Side-chain changes in a minibinder against a DUF35 protein

The target is a DUF35 domain-containing protein from Pseudomonadota, and the sequence used here may represent a single domain. Its binding site lies mostly on beta strands, where hydrophobic side chains sit among serines, threonines, tyrosines and arginines.

Target sequence: MATDTRFDGPGPDAQYLQALQERRLMLQHCEDCAAVRFPPALVCRACGSPRLQWRASPGLGSVYSLTTVRDRAGDYNVALVDLEGGARMMSRVEDVAPDAVRIGQRVRARIVAGEEPFVVFAPAEGDAP

Starting 63-residue minibinder: SERNRERAAFYLLQQVLEQLKAKDPIFEAWREGDKTIFRATTDRGQIVTVIASKKGLKLIILN

Co-folded model of the target and the binder:
Amino acid sequence: MATDTRFDGPGPDAQYLQALQERRLMLQHCEDCAAVRFPPALVCRACGSPRLQWRASPGLGSVYSLTTVRDRAGDYNVALVDLEGGARMMSRVEDVAPDAVRIGQRVRARIVAGEEPFVVFAPAEGDAP
Amino acid sequence: SERNRERAAFYLLQQVLEQLKAKDPIFEAWREGDKTIFRATTDRGQIVTVIASKKGLKLIILN
């Protein structure tokens, strides 16, 4: 990932990754129009405000759209997930059989640790007693 | 990264299908070398393809 030298400091991408290293899913909330944003940005895409505040997300959401990518090294999916509270994240759904994921399925974010952590999603049915 | 470009490609494909007002499109996706191809066939027979590669995203629409 390239550093954004226009601003001479850690950009919003770096701040997002730092939060993930701390096992927190943080999303930007606009103080002026209340929009919730992903991917990270310098200004609110809805209203142009630079007043974006990081807030923790519980990471609950539902699958908006999904497709399976066929690959010789093993098939995987690409998913768009709508989070409760706002924001649409581009990711994938894990811990499911290849044909078991459905549009509208409830999912929960999971942070995969490592040098460059990232978010994936897994089914959340067991969390709804 | 490569997975980020794939995610952006599928998002773009979904946006194009919404603009075309496609109903229940049939999705296919696969890897070819360094490229990932996402293709949707619309209910009217249009074929929308987004290719993710190191060079970025390429959109192709065929009727």

The binder lays its first helix across target Val78, Leu80 and Met90, while its first strand forms backbone hydrogen bonds with target Arg70. All structures and binding outcomes here are computational estimates, and none has been measured. Each trial modifies the baseline, meaning the best design so far.

Trial 1 makes the change R7Y in the first helix, where binder Arg7 lies against target Met90 and Ser91, close to the like charge of Arg92. The variant is predicted to bind far better and becomes the baseline. Tyr7 keeps those packing contacts and reaches target Val78. Binder Glu6 gains a salt bridge to target Arg92, and binder Arg3 moves from target Tyr76 to Phe118. The neutral ring probably relieves repulsion while covering more hydrophobic surface.

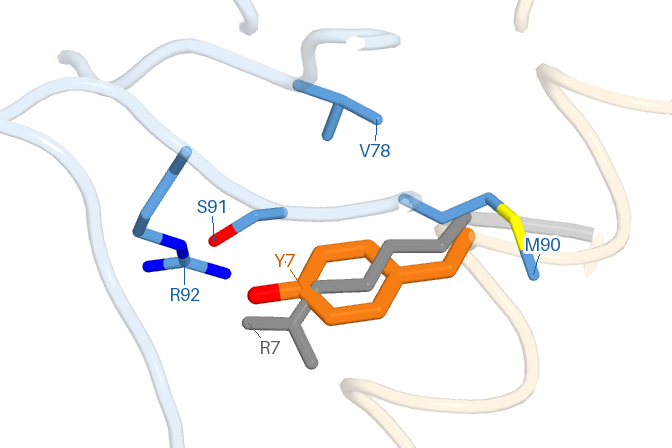
R7Y, with the old side chain in gray, the new one in orange, and target Val78, Met90, Ser91 and Arg92 in blue. In every panel, a dashed line is a polar contact in that particular model; a bond that most other predictions lack is treated as absent in the text.

Trial 2 combines E18M/A29L/F38W. Binder Glu18 hydrogen-bonds to target Tyr64, binder Ala29 meets target Val69 and the Arg70 backbone, and binder Phe38 covers target Thr67, Val69 and Val78. Together the changes are expected to reduce affinity greatly. The model finds no reliable placement for this binder. Crowding by the larger strand residues and loss of the hydrogen bond are both plausible causes.

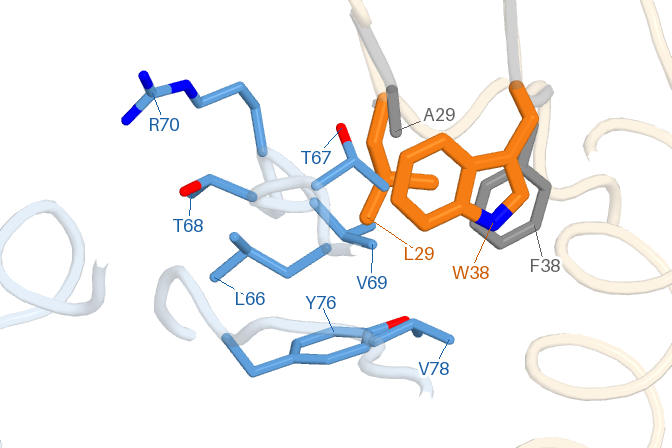
A29L and F38W, overlaid on the baseline pose, with target Leu66 to Arg70, Tyr76 and Val78.

Trial 3 tests L62K in the binder's fourth strand, where the leucine has no lasting contact with the target. By the model, this variant is more likely to bind, and it is carried forward. Lys62 also stays clear of the interface, although binder Tyr7 now touches target Arg92 and binder Ala29 touches target Thr67. These indirect differences do not clearly explain the gain.

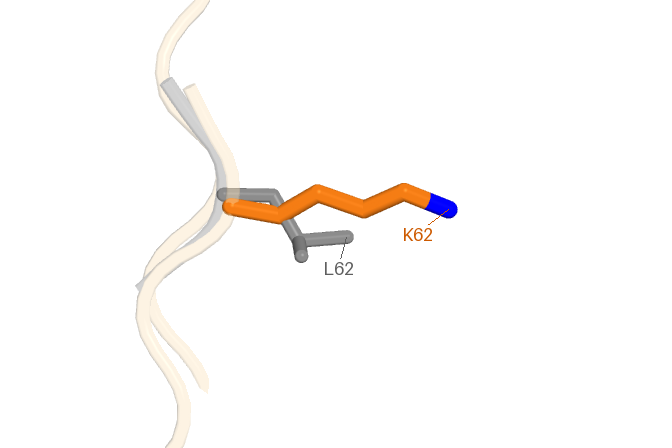
L62K, with no target residue near enough to draw.

Trial 4 introduces R3M at a helix position that rests on target Phe118. Predicted binding is essentially unchanged, so the baseline stands. Met3 settles against target Arg92 while binder Tyr7 loses touch with it, apparently an even exchange.

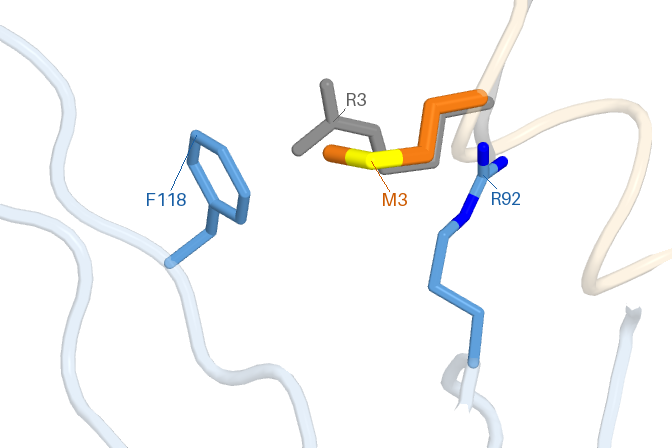
R3M beside target Arg92 and Phe118.

Trial 5, Y7I, replaces the ring that spans target Val78, Met90, Ser91 and Arg92. The variant is predicted to bind much worse. Of those partners, Ile7 retains only Met90. Hydrophobicity alone seems insufficient, since a short, branched side chain cannot cover the surface as a flat ring does.

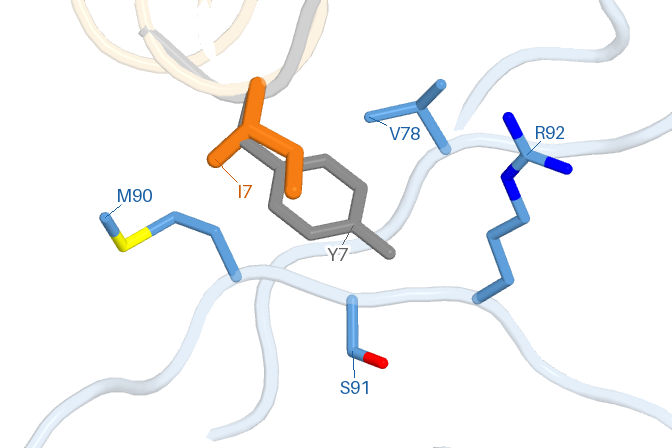
Y7I beside target Val78, Met90, Ser91 and Arg92.

Trial 6 applies R3W/Y7V/R31E. Binder Arg3 contacts target Phe118, binder Tyr7 covers the patch around target Met90, and binder Arg31 pairs with the backbone of target Arg70 and touches Asp71. The model rates this design far less likely to bind, and its position on the target is uncertain. Valine may share isoleucine's shortcomings, and Glu31 may repel target Asp71, but the effects cannot be separated.

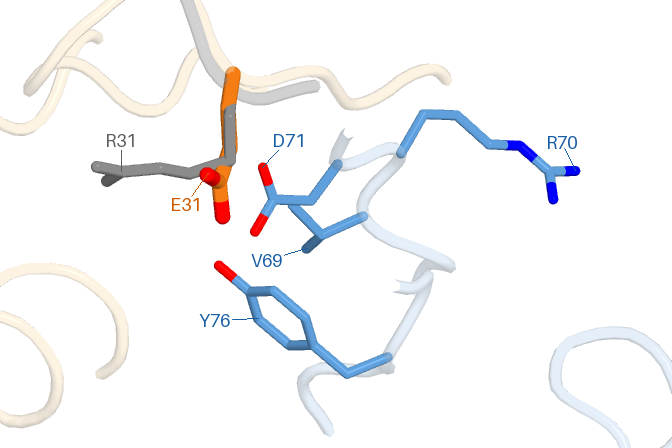
R31E, overlaid on the baseline pose, with target Val69, Arg70, Asp71 and Tyr76.

Trial 7 makes R44K at a binder loop position with no consistent target partner. Expected affinity stays about level, and the change is not kept. Lysine likewise finds no partner and preserves the charge, which probably accounts for the indifference.

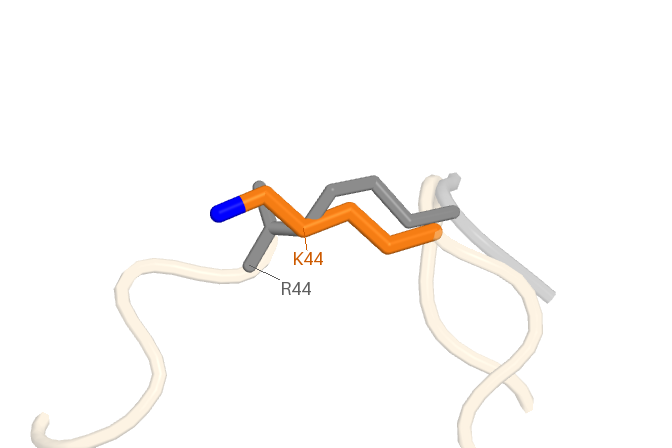
R44K, with no target residue within drawing range.

Trial 8 tests Y7H, again replacing the tyrosine over the target's Met90 patch. This change is expected to reduce affinity. His7 holds target Met90 and Ser91 but misses Val78 and Arg92. The smaller ring appears to be a partial substitute, costing less than isoleucine does.

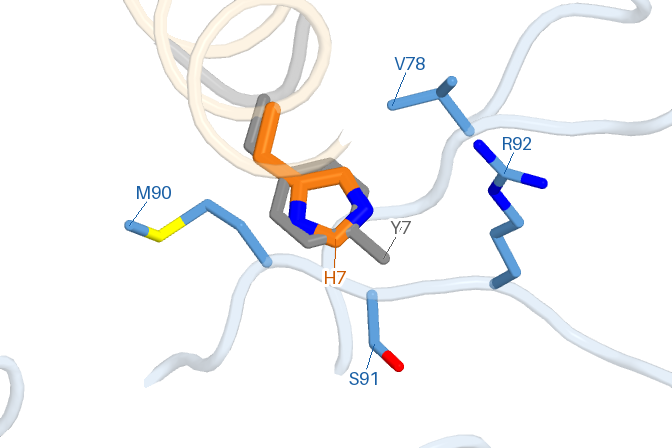
Y7H beside target Val78, Met90, Ser91 and Arg92.

Trial 9, Y7A/F27I/E28D, alters the same tyrosine and the binder's first strand, where Phe27 rests on target Thr67 and binder Glu28 grazes it. The design is predicted to bind worse. Ala7 reaches only target Met90, Ile27 keeps the threonine contact, and Asp28 forms a salt bridge with target Arg70. Losing the ring probably outweighs the new charge pair.

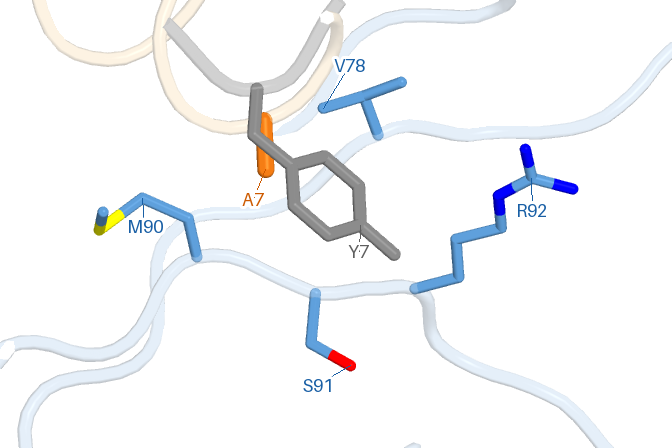
Y7A from trial 9, with target Val78, Met90, Ser91 and Arg92.

Trial 10 uses Y7A/F27I/K58Q, pairing the same tyrosine and phenylalanine replacements with a change at binder Lys58, which lies off the interface. Binding is less likely than for the baseline, by the model. Ala7 again touches only target Met90, and Gln58 finds no partner. The missing ring is the likeliest shared cause, though the contacts do not explain why both alanine variants suffer less than Y7I.

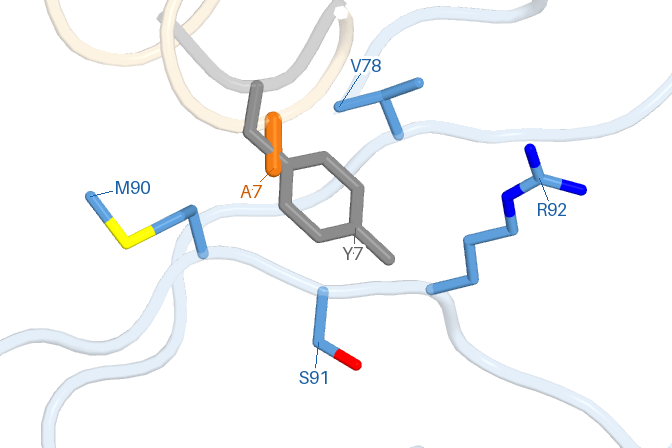
Y7A from trial 10, with target Val78, Met90, Ser91 and Arg92.

Trial 11 makes E6M. Binder Glu6 lies against target Tyr76, hydrogen-bonds to it, and pairs with the charge of target Arg92. A large reduction in affinity is expected. Met6 contacts target Tyr76 and Val78 but forms neither polar interaction, which suggests that extra hydrophobic contact cannot replace the carboxylate here.

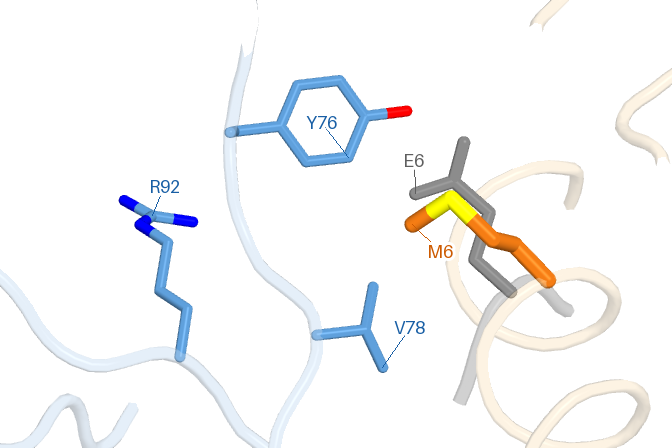
E6M beside target Tyr76, Val78 and Arg92.

Trial 12 combines E6V/F10W/F27V. Besides that glutamate and the phenylalanine on target Thr67, it changes binder Phe10, which sits among target Ser65, Leu66, Thr67, Val78 and Leu80. The result is predicted to bind far worse. Trp10 adds contact with target Ala79 and a hydrogen bond to Ser65, and Val27 stays on the threonine, but Val6 only brushes target Tyr76 and Val78. Losing the glutamate may suffice to explain this, leaving tryptophan's own effect unknown.

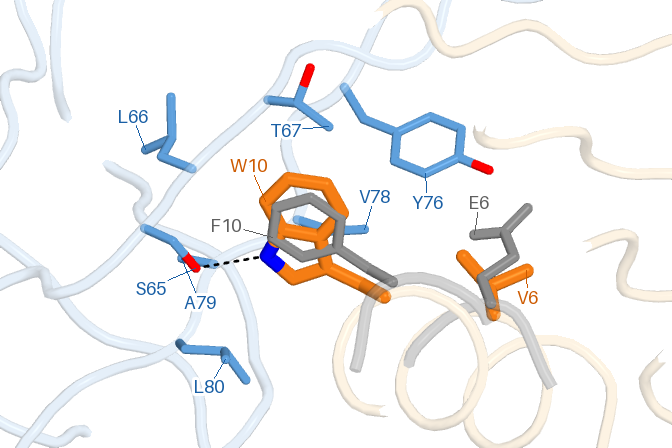
F10W and E6V with target Ser65 to Thr67, Tyr76 and Val78 to Leu80.

Trial 13 applies E6R/A29Y/W30D. Binder Glu6 engages target Tyr76 and Arg92, binder Ala29 fits against target Thr67 and Val69 while bonding to the Arg70 backbone, and binder Trp30 skims target Val69 and Arg70. By the model, the variant is much less likely to bind. No dependable arrangement emerges. Arg6 may repel target Arg92, and Tyr29 may be too bulky for the strand pairing.

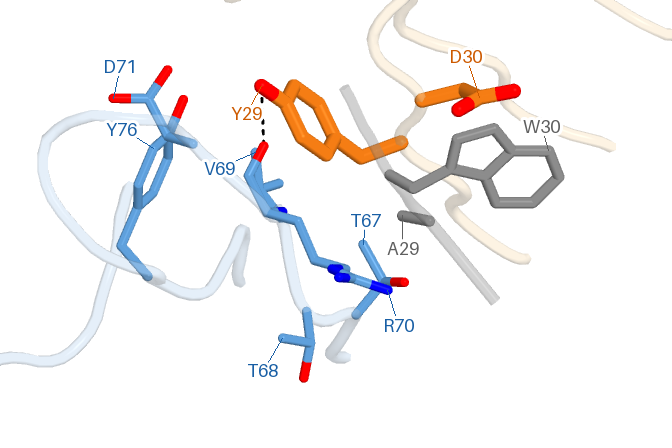
A29Y and W30D with target Thr67 to Asp71 and Tyr76.

Trial 14 applies E2R/R3W/Q14N along the helix. Binder Glu2 has no regular partner, binder Arg3 touches target Phe118, and binder Gln14 lies against target Tyr64 and Leu80 while hydrogen-bonding to Ser65. The combination is expected to enhance affinity and becomes the baseline. Trp3 rests on target Tyr76 and Arg92, Arg2 lightly touches target Asp71 and Tyr76, and Asn14 retains target Ser65 and Leu80. An indole suits aromatic and cationic neighbors, but no single change can take the credit. Binder Glu6 loses its salt bridge, so that interaction appears dispensable in this setting.

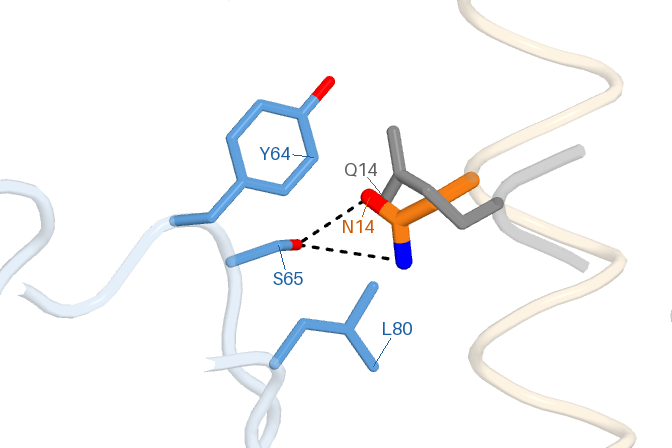
Q14N beside target Tyr64, Ser65 and Leu80.

Trial 15 tests E6Y/N14D/W30E. Binder Glu6 and Asn14 hydrogen-bond to target Tyr76 and Ser65, respectively, while binder Trp30 just reaches target Val69 and Arg70. This design is predicted to bind much worse, and it shifts on the target. Tyr6 still bonds to target Tyr76 and Glu30 grazes target Thr67, but Asp14 moves to form salt bridges with target Arg37 and Arg45. Binder Tyr7 and Phe10 both lose some packing. The new charges may draw the helix out of its seat.

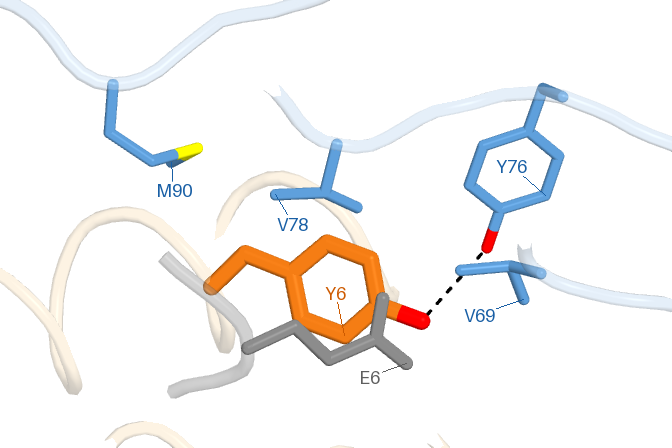
E6Y beside target Val69, Tyr76, Val78 and Met90.

Trial 16 isolates F27I, at the strand position facing target Thr67. The variant is about as likely to bind, by the model, and the baseline is retained. Ile27 keeps the contact and adds a backbone hydrogen bond to that threonine. A ring seems unnecessary here, which supports attributing the losses in trials 9 and 10 mainly to Y7A.

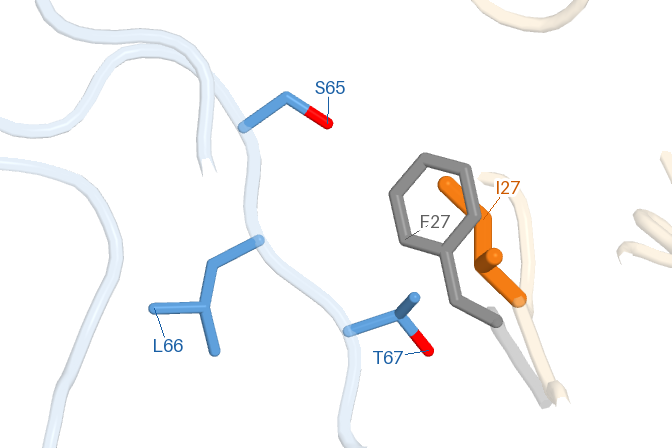
F27I beside target Ser65, Leu66 and Thr67.

Trial 17 makes F10S, replacing the ring set among target Ser65, Leu66, Thr67, Val78 and Leu80. The change is expected to reduce affinity sharply. Ser10 touches only target Val78, and such a small polar residue probably leaves the hydrophobic center of the site unfilled.

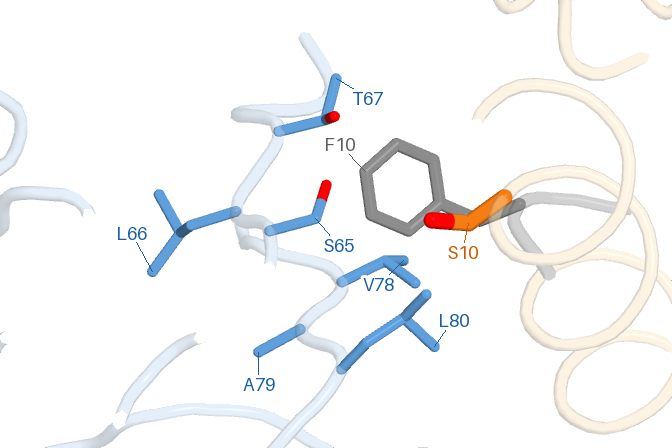
F10S with target Ser65 to Thr67 and Val78 to Leu80.

The best design overall is that of trial 14, which carries E2R/R3W/R7Y/Q14N/L62K. It is predicted to bind far better than the start, with a confidently modelled interface.

Final sequence: SRWNREYAAFYLLNQVLEQLKAKDPIFEAWREGDKTIFRATTDRGQIVTVIASKKGLKLIIKN

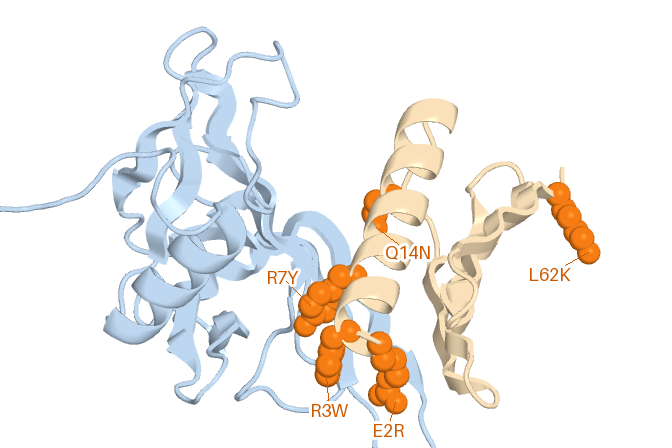
The final complex, with the target in pale blue, the binder in pale orange, and side chains that differ from the start as orange spheres.

For this target, the predictions favor a helix presenting tyrosine at binder position 7 over target Val78 and Met90, phenylalanine at 10 against target Leu66, Val78 and Leu80, and glutamate at 6 beside target Tyr76. Single changes support each of these. Tryptophan at 3 and asparagine at 14 are favored only as part of a combination. Binder Tyr11 on target Leu80 and Met90, and binder Glu18 on target Tyr64 and Arg88, complete the helix face but are not tested individually.

Alongside the helix, the favored designs pair the backbone of binder Ala29 and Arg31 with target Arg70, keep binder Phe38 on target Val69 and Val78, and accept phenylalanine or isoleucine at 27. The predictions argue against arginine or a small or branched residue at binder position 7, a small polar residue at 10, and loss of the carboxylate at 6. More tentatively, because the evidence comes from combined changes, they also disfavor added bulk at 29 and 38 and new negative charges at 14, 30 and 31.